The target is a bacterial type II toxin-antitoxin system toxin of the RelE/ParE family.

Target sequence: MIKFEVVLQTQPKKYYQKVDSKTAKTLEKCFGDLEDNPFYKPGKIKRMKGRVKLFRYTLNGLRVVYEVSVENKKVGVLLIGPRGDIYKKI

Starting binder sequence: ESESEILLEILKQFKKQYPDFSPSQQKILRNFIKKVEKKAKKSGGKPVITLEDLLEFVDKLQKEEDDDEEDDKKINKLLDNDDDLNNQ

Modelled complex:
């Protein structure tokens, strides 16, 4: 069974460290899902337009944005934040 | 492991998810499996999947769900300007 290694970039790592335990458990379930199949999950995972290997996982108001490297078997989490608020810092 | 071998293992994960798909998504998965088997016959029995094959299949699956394309465009712009993400 192949599993992808989920690697958090700086912003997601800091975000994950700051959330309450209920949200942390939900994020941990998300990371487990990405290890098994980062390409699609009904109602949860969608491929984003713009970049070929860019995806998002939706968690009841949170969004996890990540890239997939098949050849390296890695998922690079780029961004975690509230849906709709994640881009307010633009 | 080759990219094709990794993607074939991902196809096994999709097969496990079959009961969770809608009837139309189940048809999309069955058609993709047929495509892979057809390529395997042309390749002397060894299954071959490219990333492009998988992504086309994924795009078909997700077409059946509502989309928040406006939010995705804003996120892509943010990621193109990585400096803001790295400073958080």
């Amino acid at each position: 069974m192949i599993k992808f290694e989920v690697v958090l970039q700086t912003q997601p790592k800091k975000y994950y460290q700051k959330v309450d335990s209920k949200t942390a458990k939900t994020l941990e379930k998300c990371f487990g899902d990405l290890e098994d199949n980062p390409f699609y999950k009904p109602g949860k995972i969608k491929r984003m337009k713009g970049r070929v290997k860019l995806f998002r996982y939706t968690l009841n108001g949170l969004r996890v944005v990540y890239e997939v490297s098949v050849e390296n078997k890695k998922v690079g989490v780029l961004l975690i934040g509230p849906r709709g608020d994640i881009y307010k810092k633009i | 492991e080759s990219e094709s071998e990794i993607l074939l293992e991902i196809l096994k994960q999709f097969k496990k998810q079959y009961p969770d798909f809608s009837p139309s998504q189940q048809k999309i998965l069955r058609n993709f499996i047929k495509k892979v088997e057809k390529k395997a016959k042309k390749s002397g029995g060894k299954p071959v999947i490219t990333l492009e094959d998988l992504l086309e299949f994924v795009d078909k699956l997700q077409k059946e769900e509502d989309d928040d394309e406006e939010d995705d465009k804003k996120i892509n712009k943010l990621l193109d300007n990585d400096d803001d993400l790295n400073n958080q």

The structures and binding effects below come from computational prediction, so they are presumably reasonable estimates, but none has been measured.

## Variant 1

What does N76Y+D84N, in the binder's fourth and fifth helices, do?

It is predicted to be tolerated, with no real gain, so the starting design stays. Tyr76 keeps Asn76's hydrogen bond to the target's Lys49 backbone and adds packing against Met48, Lys49, Arg51 and Leu54. Binder Leu79 loses a backbone hydrogen bond to target Arg51, perhaps offsetting this. Position 84 makes no lasting contact either way.

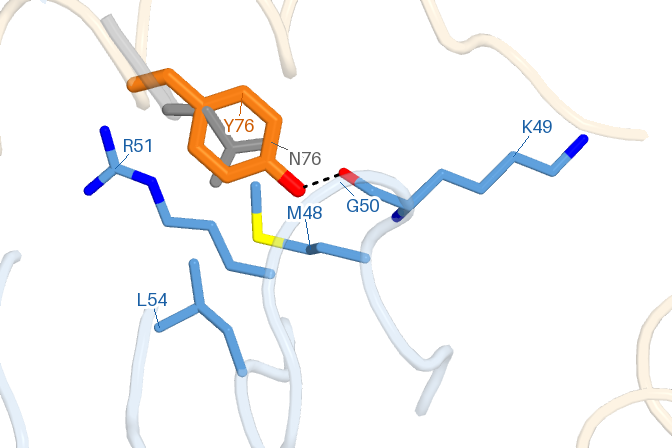
N76Y near target Met48, Lys49, Arg51 and Leu54, with the old side chain gray, the new one orange and target residues blue. Dashes in these pictures mark polar contacts in a single prediction; the text counts only contacts that most of the models share.

## Variant 2

How does E9S+I10P, in the first helix, fare?

It outperforms the start in silico and becomes the best design so far. Ser9 retains Glu9's packing against target Ile2 and adds a hydrogen bond to its backbone. Pro10 keeps Ile10's contacts with target Asn37 and Phe39 but loses Phe4, which binder Ile6 picks up, while binder Gln13 reaches target Asp36 and Asn37. Smaller side chains may let the helix settle closer, although neither substitution can be credited alone.

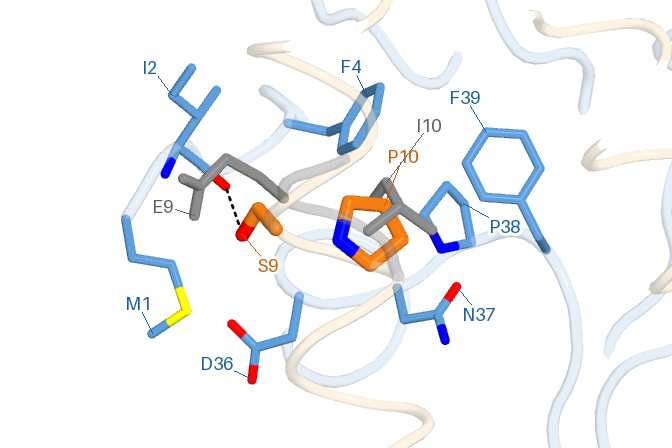
E9S+I10P beside target Ile2, Phe4, Asn37 and Phe39.

## Variant 3

With E9S+I10P carried forward, what follows from Q62N+K74R, in the third and fourth helices?

The predicted effect is negative. Gln62 packs against target Tyr40, Lys46 and Arg47 and hydrogen-bonds to the Arg47 backbone. Asn62, one carbon shorter, no longer reaches Arg47. Arg74 only grazes target Tyr87, against which Lys74 packed, so either change could be responsible.

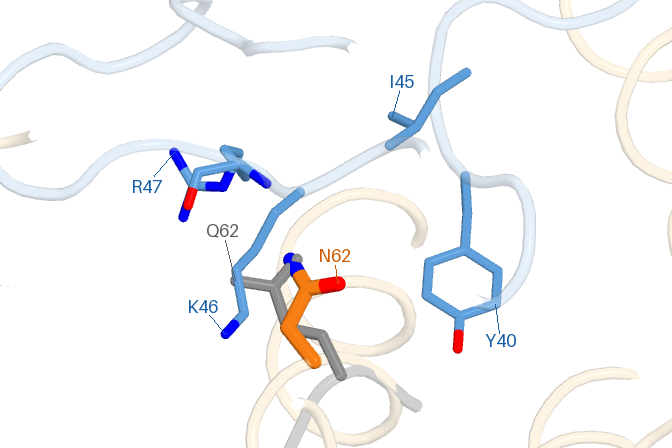
Q62N beside target Tyr40, Lys46 and Arg47.

## Variant 4

Does K74E+D80N, in the fourth helix, make a difference?

Hardly any is predicted, and it is not adopted. Glu74 gives up Lys74's packing on target Tyr87, and Asn80 loses Asp80's faint contact with target Arg51. Both contacts therefore appear dispensable.

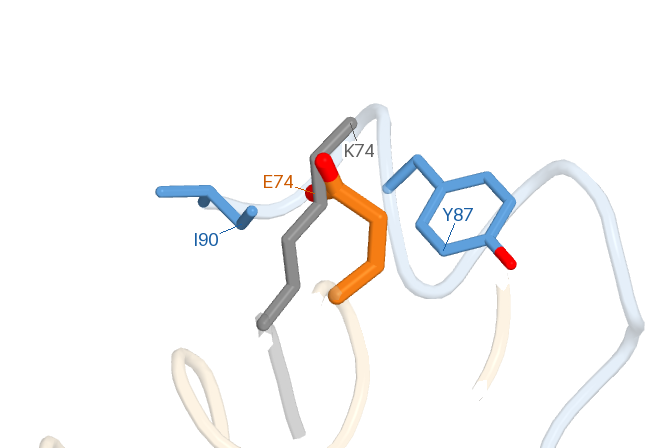
K74E near target Tyr87 and Ile90.

## Variant 5

What happens with Q62N+D71E, in the third and fourth helices?

It underperforms the best design so far in silico. Asn62 retains only target Lys46, losing Tyr40 and Arg47. Glu71 preserves Asp71's salt bridge to target Arg63, packs against Arg63 and Tyr87, and hydrogen-bonds to the Gly84 backbone. Since both Q62N variants do worse, glutamine's reach probably matters.

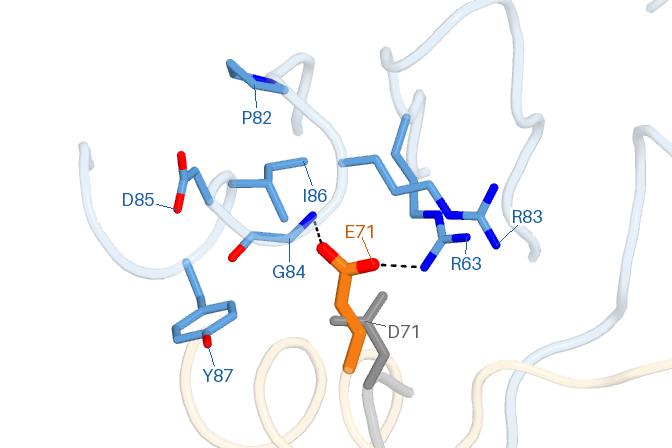
D71E near target Arg63, Gly84 and Tyr87.

## Variant 6

How does E1Q+D84K, near the binder's two ends, compare?

The predicted effect is neutral, and the pair is set aside. Gln1 still packs on target Ile2 and replaces Glu1's salt bridge to target Lys73 with a hydrogen bond, which seems to suffice. Position 84 stays clear of the target despite its reversed charge.

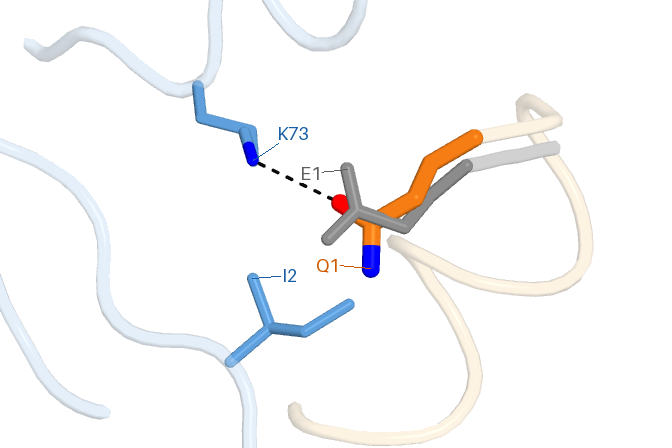
E1Q beside target Ile2 and Lys73.

## Variant 7

What comes of D68E+I75M, in the fourth helix and the loop before it?

The pair is predicted to be advantageous and becomes the best design so far. Glu68 maintains Asp68's salt bridge to target Arg83. Met75 packs on target Met48 and Ile86, as Ile75 did, but loses Val65, while binder Pro10 gains target Phe4. Longer, more flexible side chains may fit more easily, but the contacts do not clearly explain the gain.

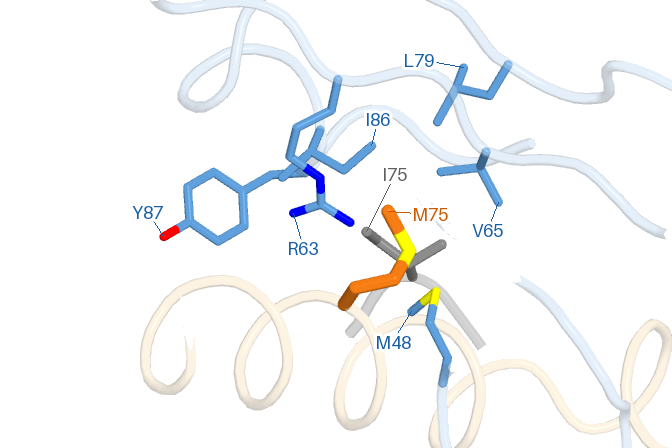
I75M among target Met48, Val65 and Ile86.

## Variant 8

With D68E+I75M also carried forward, how does I6Y+L78W, in the first and fourth helices, perform?

It is predicted to be severely damaging. Ile6 nestles among target Ile2, Phe4, Val70 and Lys73, and Tyr6 loses Val70. Binder Pro10 also leaves target Phe4, and binder Phe21 leaves target Tyr40 and Pro42. Trp78 lacks even Leu78's light touch on target Ile86. Either bulky ring could be disturbing the fit.

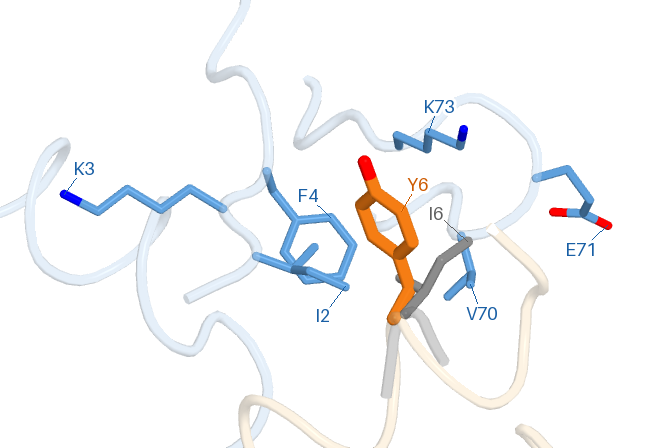
I6Y among target Ile2, Phe4, Val70 and Lys73.

## Variant 9

What is the effect of D71E+L78V, in the fourth helix?

It is predicted to be tolerated, leaving the best design so far in place. Asp71 packs on target Arg63 and Arg83 and forms a salt bridge with Arg63, whereas Glu71 holds no stable contact here. Val78 loses the marginal contact with target Ile86. This region apparently contributes little.

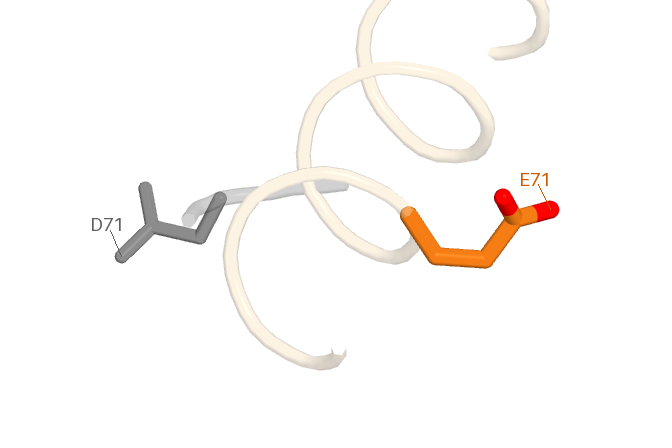
D71E with the old binder overlaid on the new pose, and no target residue near enough to show.

## Variant 10

What about D71E+L85Y, in the fourth and fifth helices?

It runs about level in silico and is not kept. Glu71 again gives up the contacts with target Arg63 and Arg83. Neither Leu85 nor Tyr85 settles against the target, so the ring adds no packing.

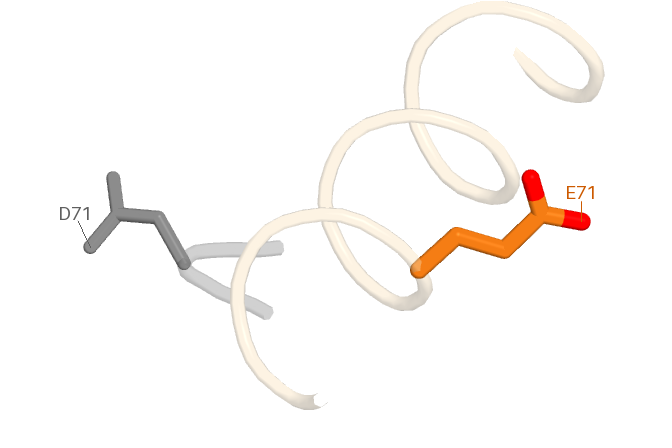
D71E with the earlier binder superimposed on the new pose, and no target residue in drawing range.

## Variant 11

How does E1Q at the N-terminus combine with D71E in the fourth helix?

E1Q+D71E brings no appreciable predicted change and is not retained. The pose shifts, Gln1 trades the salt bridge to target Lys73 for a hydrogen bond, and Glu71 leaves target Arg63 and Arg83. Neither charge pair seems essential.

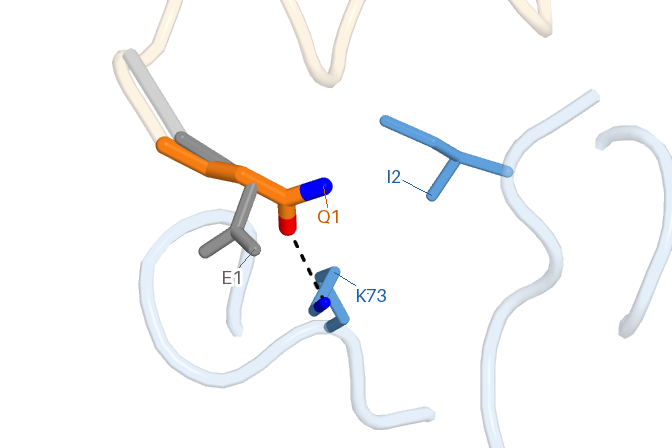
E1Q next to target Ile2 and Lys73.

## Variant 12

Does E1Q+E69M, at the N-terminus and in the fourth helix, alter the prediction?

The predicted effect is negligible, so nothing is carried forward. Gln1 again hydrogen-bonds to target Lys73 in a shifted pose. Glu69 only brushes target Lys46, so Met69, which finds no partner, probably sacrifices little.

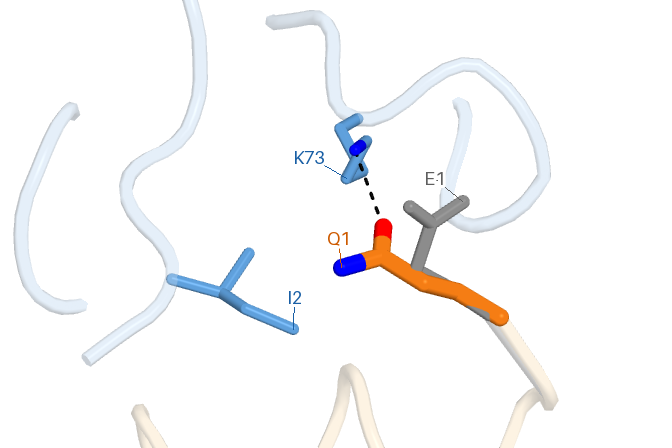
E1Q with target Ile2 and Lys73.

## Variant 13

What does S9P+L85F, in the first and fifth helices, do?

The predicted effect is strongly negative, and the binder cannot be placed reliably. Proline lacks the hydroxyl with which Ser9 can hydrogen-bond to the target's Ile2 backbone, and a second consecutive proline may distort the helix. Position 85 had no lasting contact and accepted tyrosine, making S9P the likelier cause.

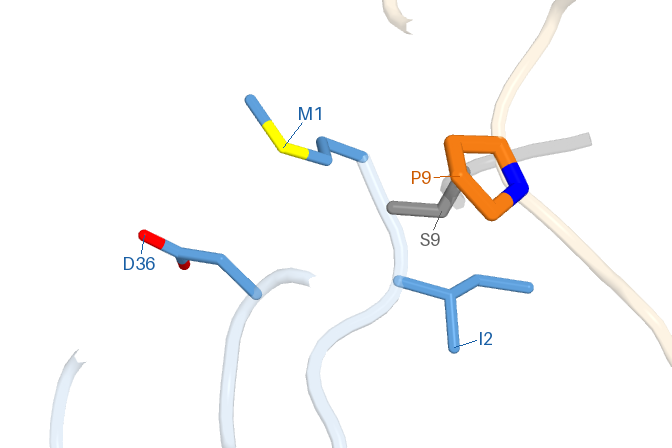
S9P overlaid on the earlier design's pose, near target Met1, Ile2 and Asp36.

## Variant 14

How does L55A+E65V, in the third helix and the following loop, fare?

It underperforms badly in silico, with no trustworthy binding geometry. Leu55 packs against target Phe39, Arg47 and Lys53, a space alanine is probably too small to fill. Glu65 rests on target Pro42 and hydrogen-bonds to Tyr40 and the Gly43 backbone, bonds that valine's side chain cannot make. Either loss might be decisive.

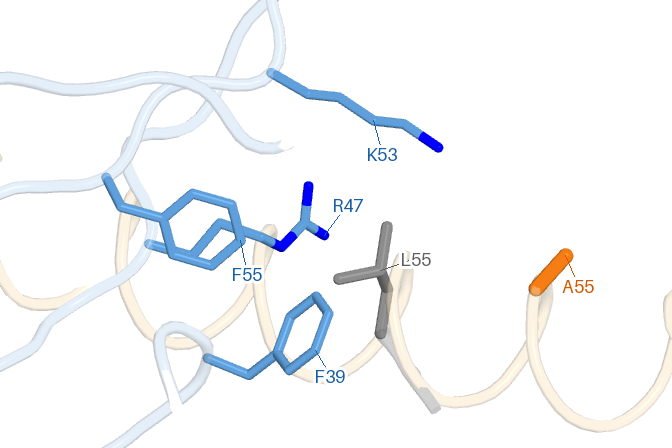
L55A overlaid on the earlier design's pose, near target Phe39, Arg47 and Lys53.

## Variant 15

What follows from Q13V+D72W, in the first and fourth helices?

The pair is predicted to be tolerated without improving on the best design so far. Val13 packs on target Asp36 and Asn37 as Gln13 does, and binder Ser9 gains target Met1. Trp72 forfeits Asp72's salt bridge to target Arg56 and finds no replacement, suggesting that this bridge is also optional.

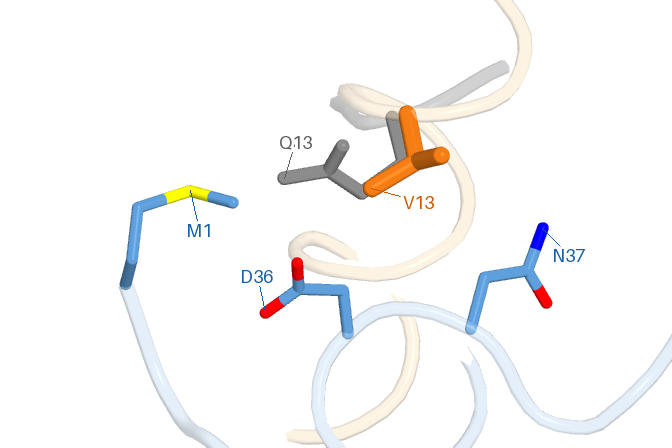
Q13V beside target Met1, Asp36 and Asn37.

## Variant 16

What happens with S9Y+L78Y, in the first and fourth helices?

It is predicted to be highly damaging, and its placement on the target is uncertain. Tyrosine may be too large for Ser9's spot against target Ile2. Leu78 only skims target Ile86, but both variants with an aromatic residue there do badly, so the blame cannot be assigned.

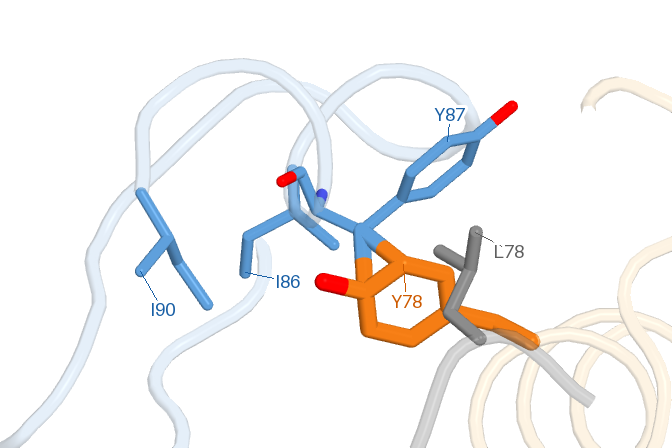
L78Y near target Ile86, Tyr87 and Ile90.

## Variant 17

How does L61D+D67N, in the third helix and the following loop, compare?

The predicted effect is sharply negative, with no dependable pose. Leu61 lies against target Tyr40, and a short, charged aspartate is a poor substitute beside an aromatic ring. Asp67 has only a glancing contact with target Lys46, so L61D is the more plausible cause.

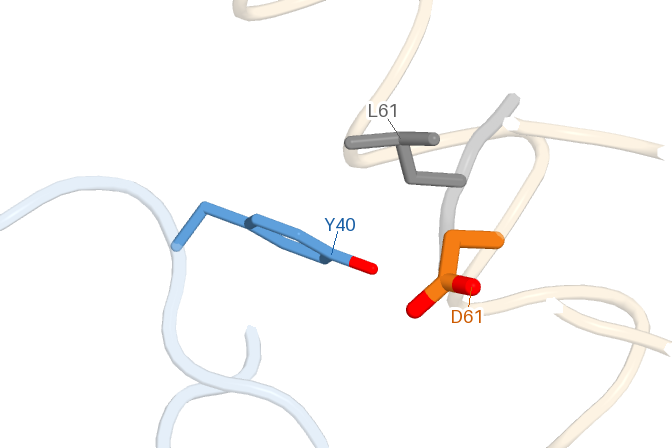
L61D beside target Tyr40.

## Variant 18

What does L7K+D72Q, in the first and fourth helices, bring?

It underperforms by a wide margin in silico. Leu7 packs on target Phe39 and Val70, whereas Lys7 merely grazes target Ile2. The pose shifts, and binder Ile6 loses target Ile2 and Phe4. Gln72 drops the salt bridge to target Arg56, but that loss was tolerated with Trp72, which points to the charge introduced into a hydrophobic patch.

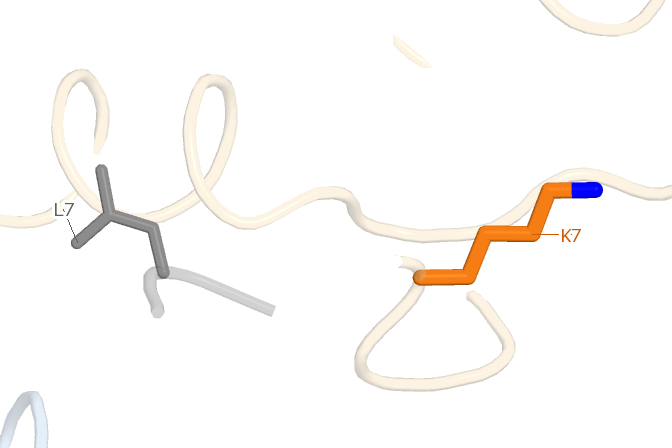
L7K with the old binder overlaid on the new pose, and no target residue close enough to appear.

## What the target wants

The best design overall is variant 7, which carries E9S+I10P+D68E+I75M and outperforms the start in silico with a confidently modelled interface.

Final sequence: ESESEILLSPLKQFKKQYPDFSPSQQKILRNFIKKVEKKAKKSGGKPVITLEDLLEFVDKLQKEEDDEEEDDKKMNKLLDNDDDLNNQ

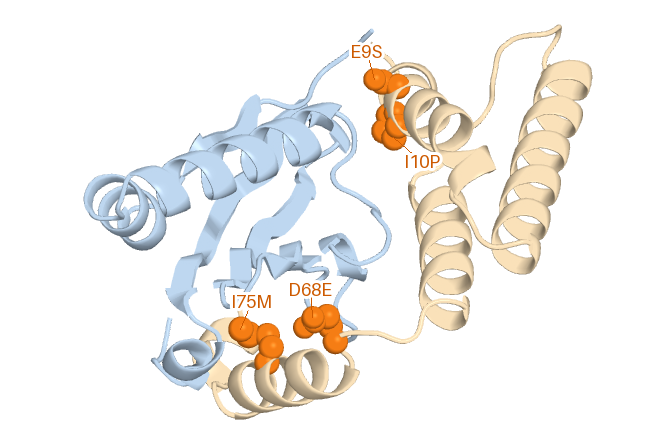
The final complex, with the target pale blue, the binder pale orange and side chains that differ from the start as orange spheres.

The predictions favor hydrophobic coverage of target Phe39 and Tyr40, supplied by binder Leu7, Pro10, Phe14, Phe21, Leu51, Leu54, Leu55, Val58 and Leu61. Beside this core, they favor aliphatic Ile6 and small Ser9 against target Ile2, with Ser9 paired with Pro10. Binder Gln62 and Glu65 supply polar side chains long enough to hydrogen-bond to the target's backbone.

Further along, binder Glu68 and Met75 are favored together, facing target Arg83 and the Met48 and Ile86 patch respectively. The binder's charges at positions 1, 69, 71, 72, 74, 80 and 84 appear negotiable.

Because substitutions came in pairs, the warnings are inferences. The predictions argue against charge at binder positions 7 and 61, shortening 55 or 62, valine at 65, proline at 9, and aromatic bulk at 6, 9 or 78.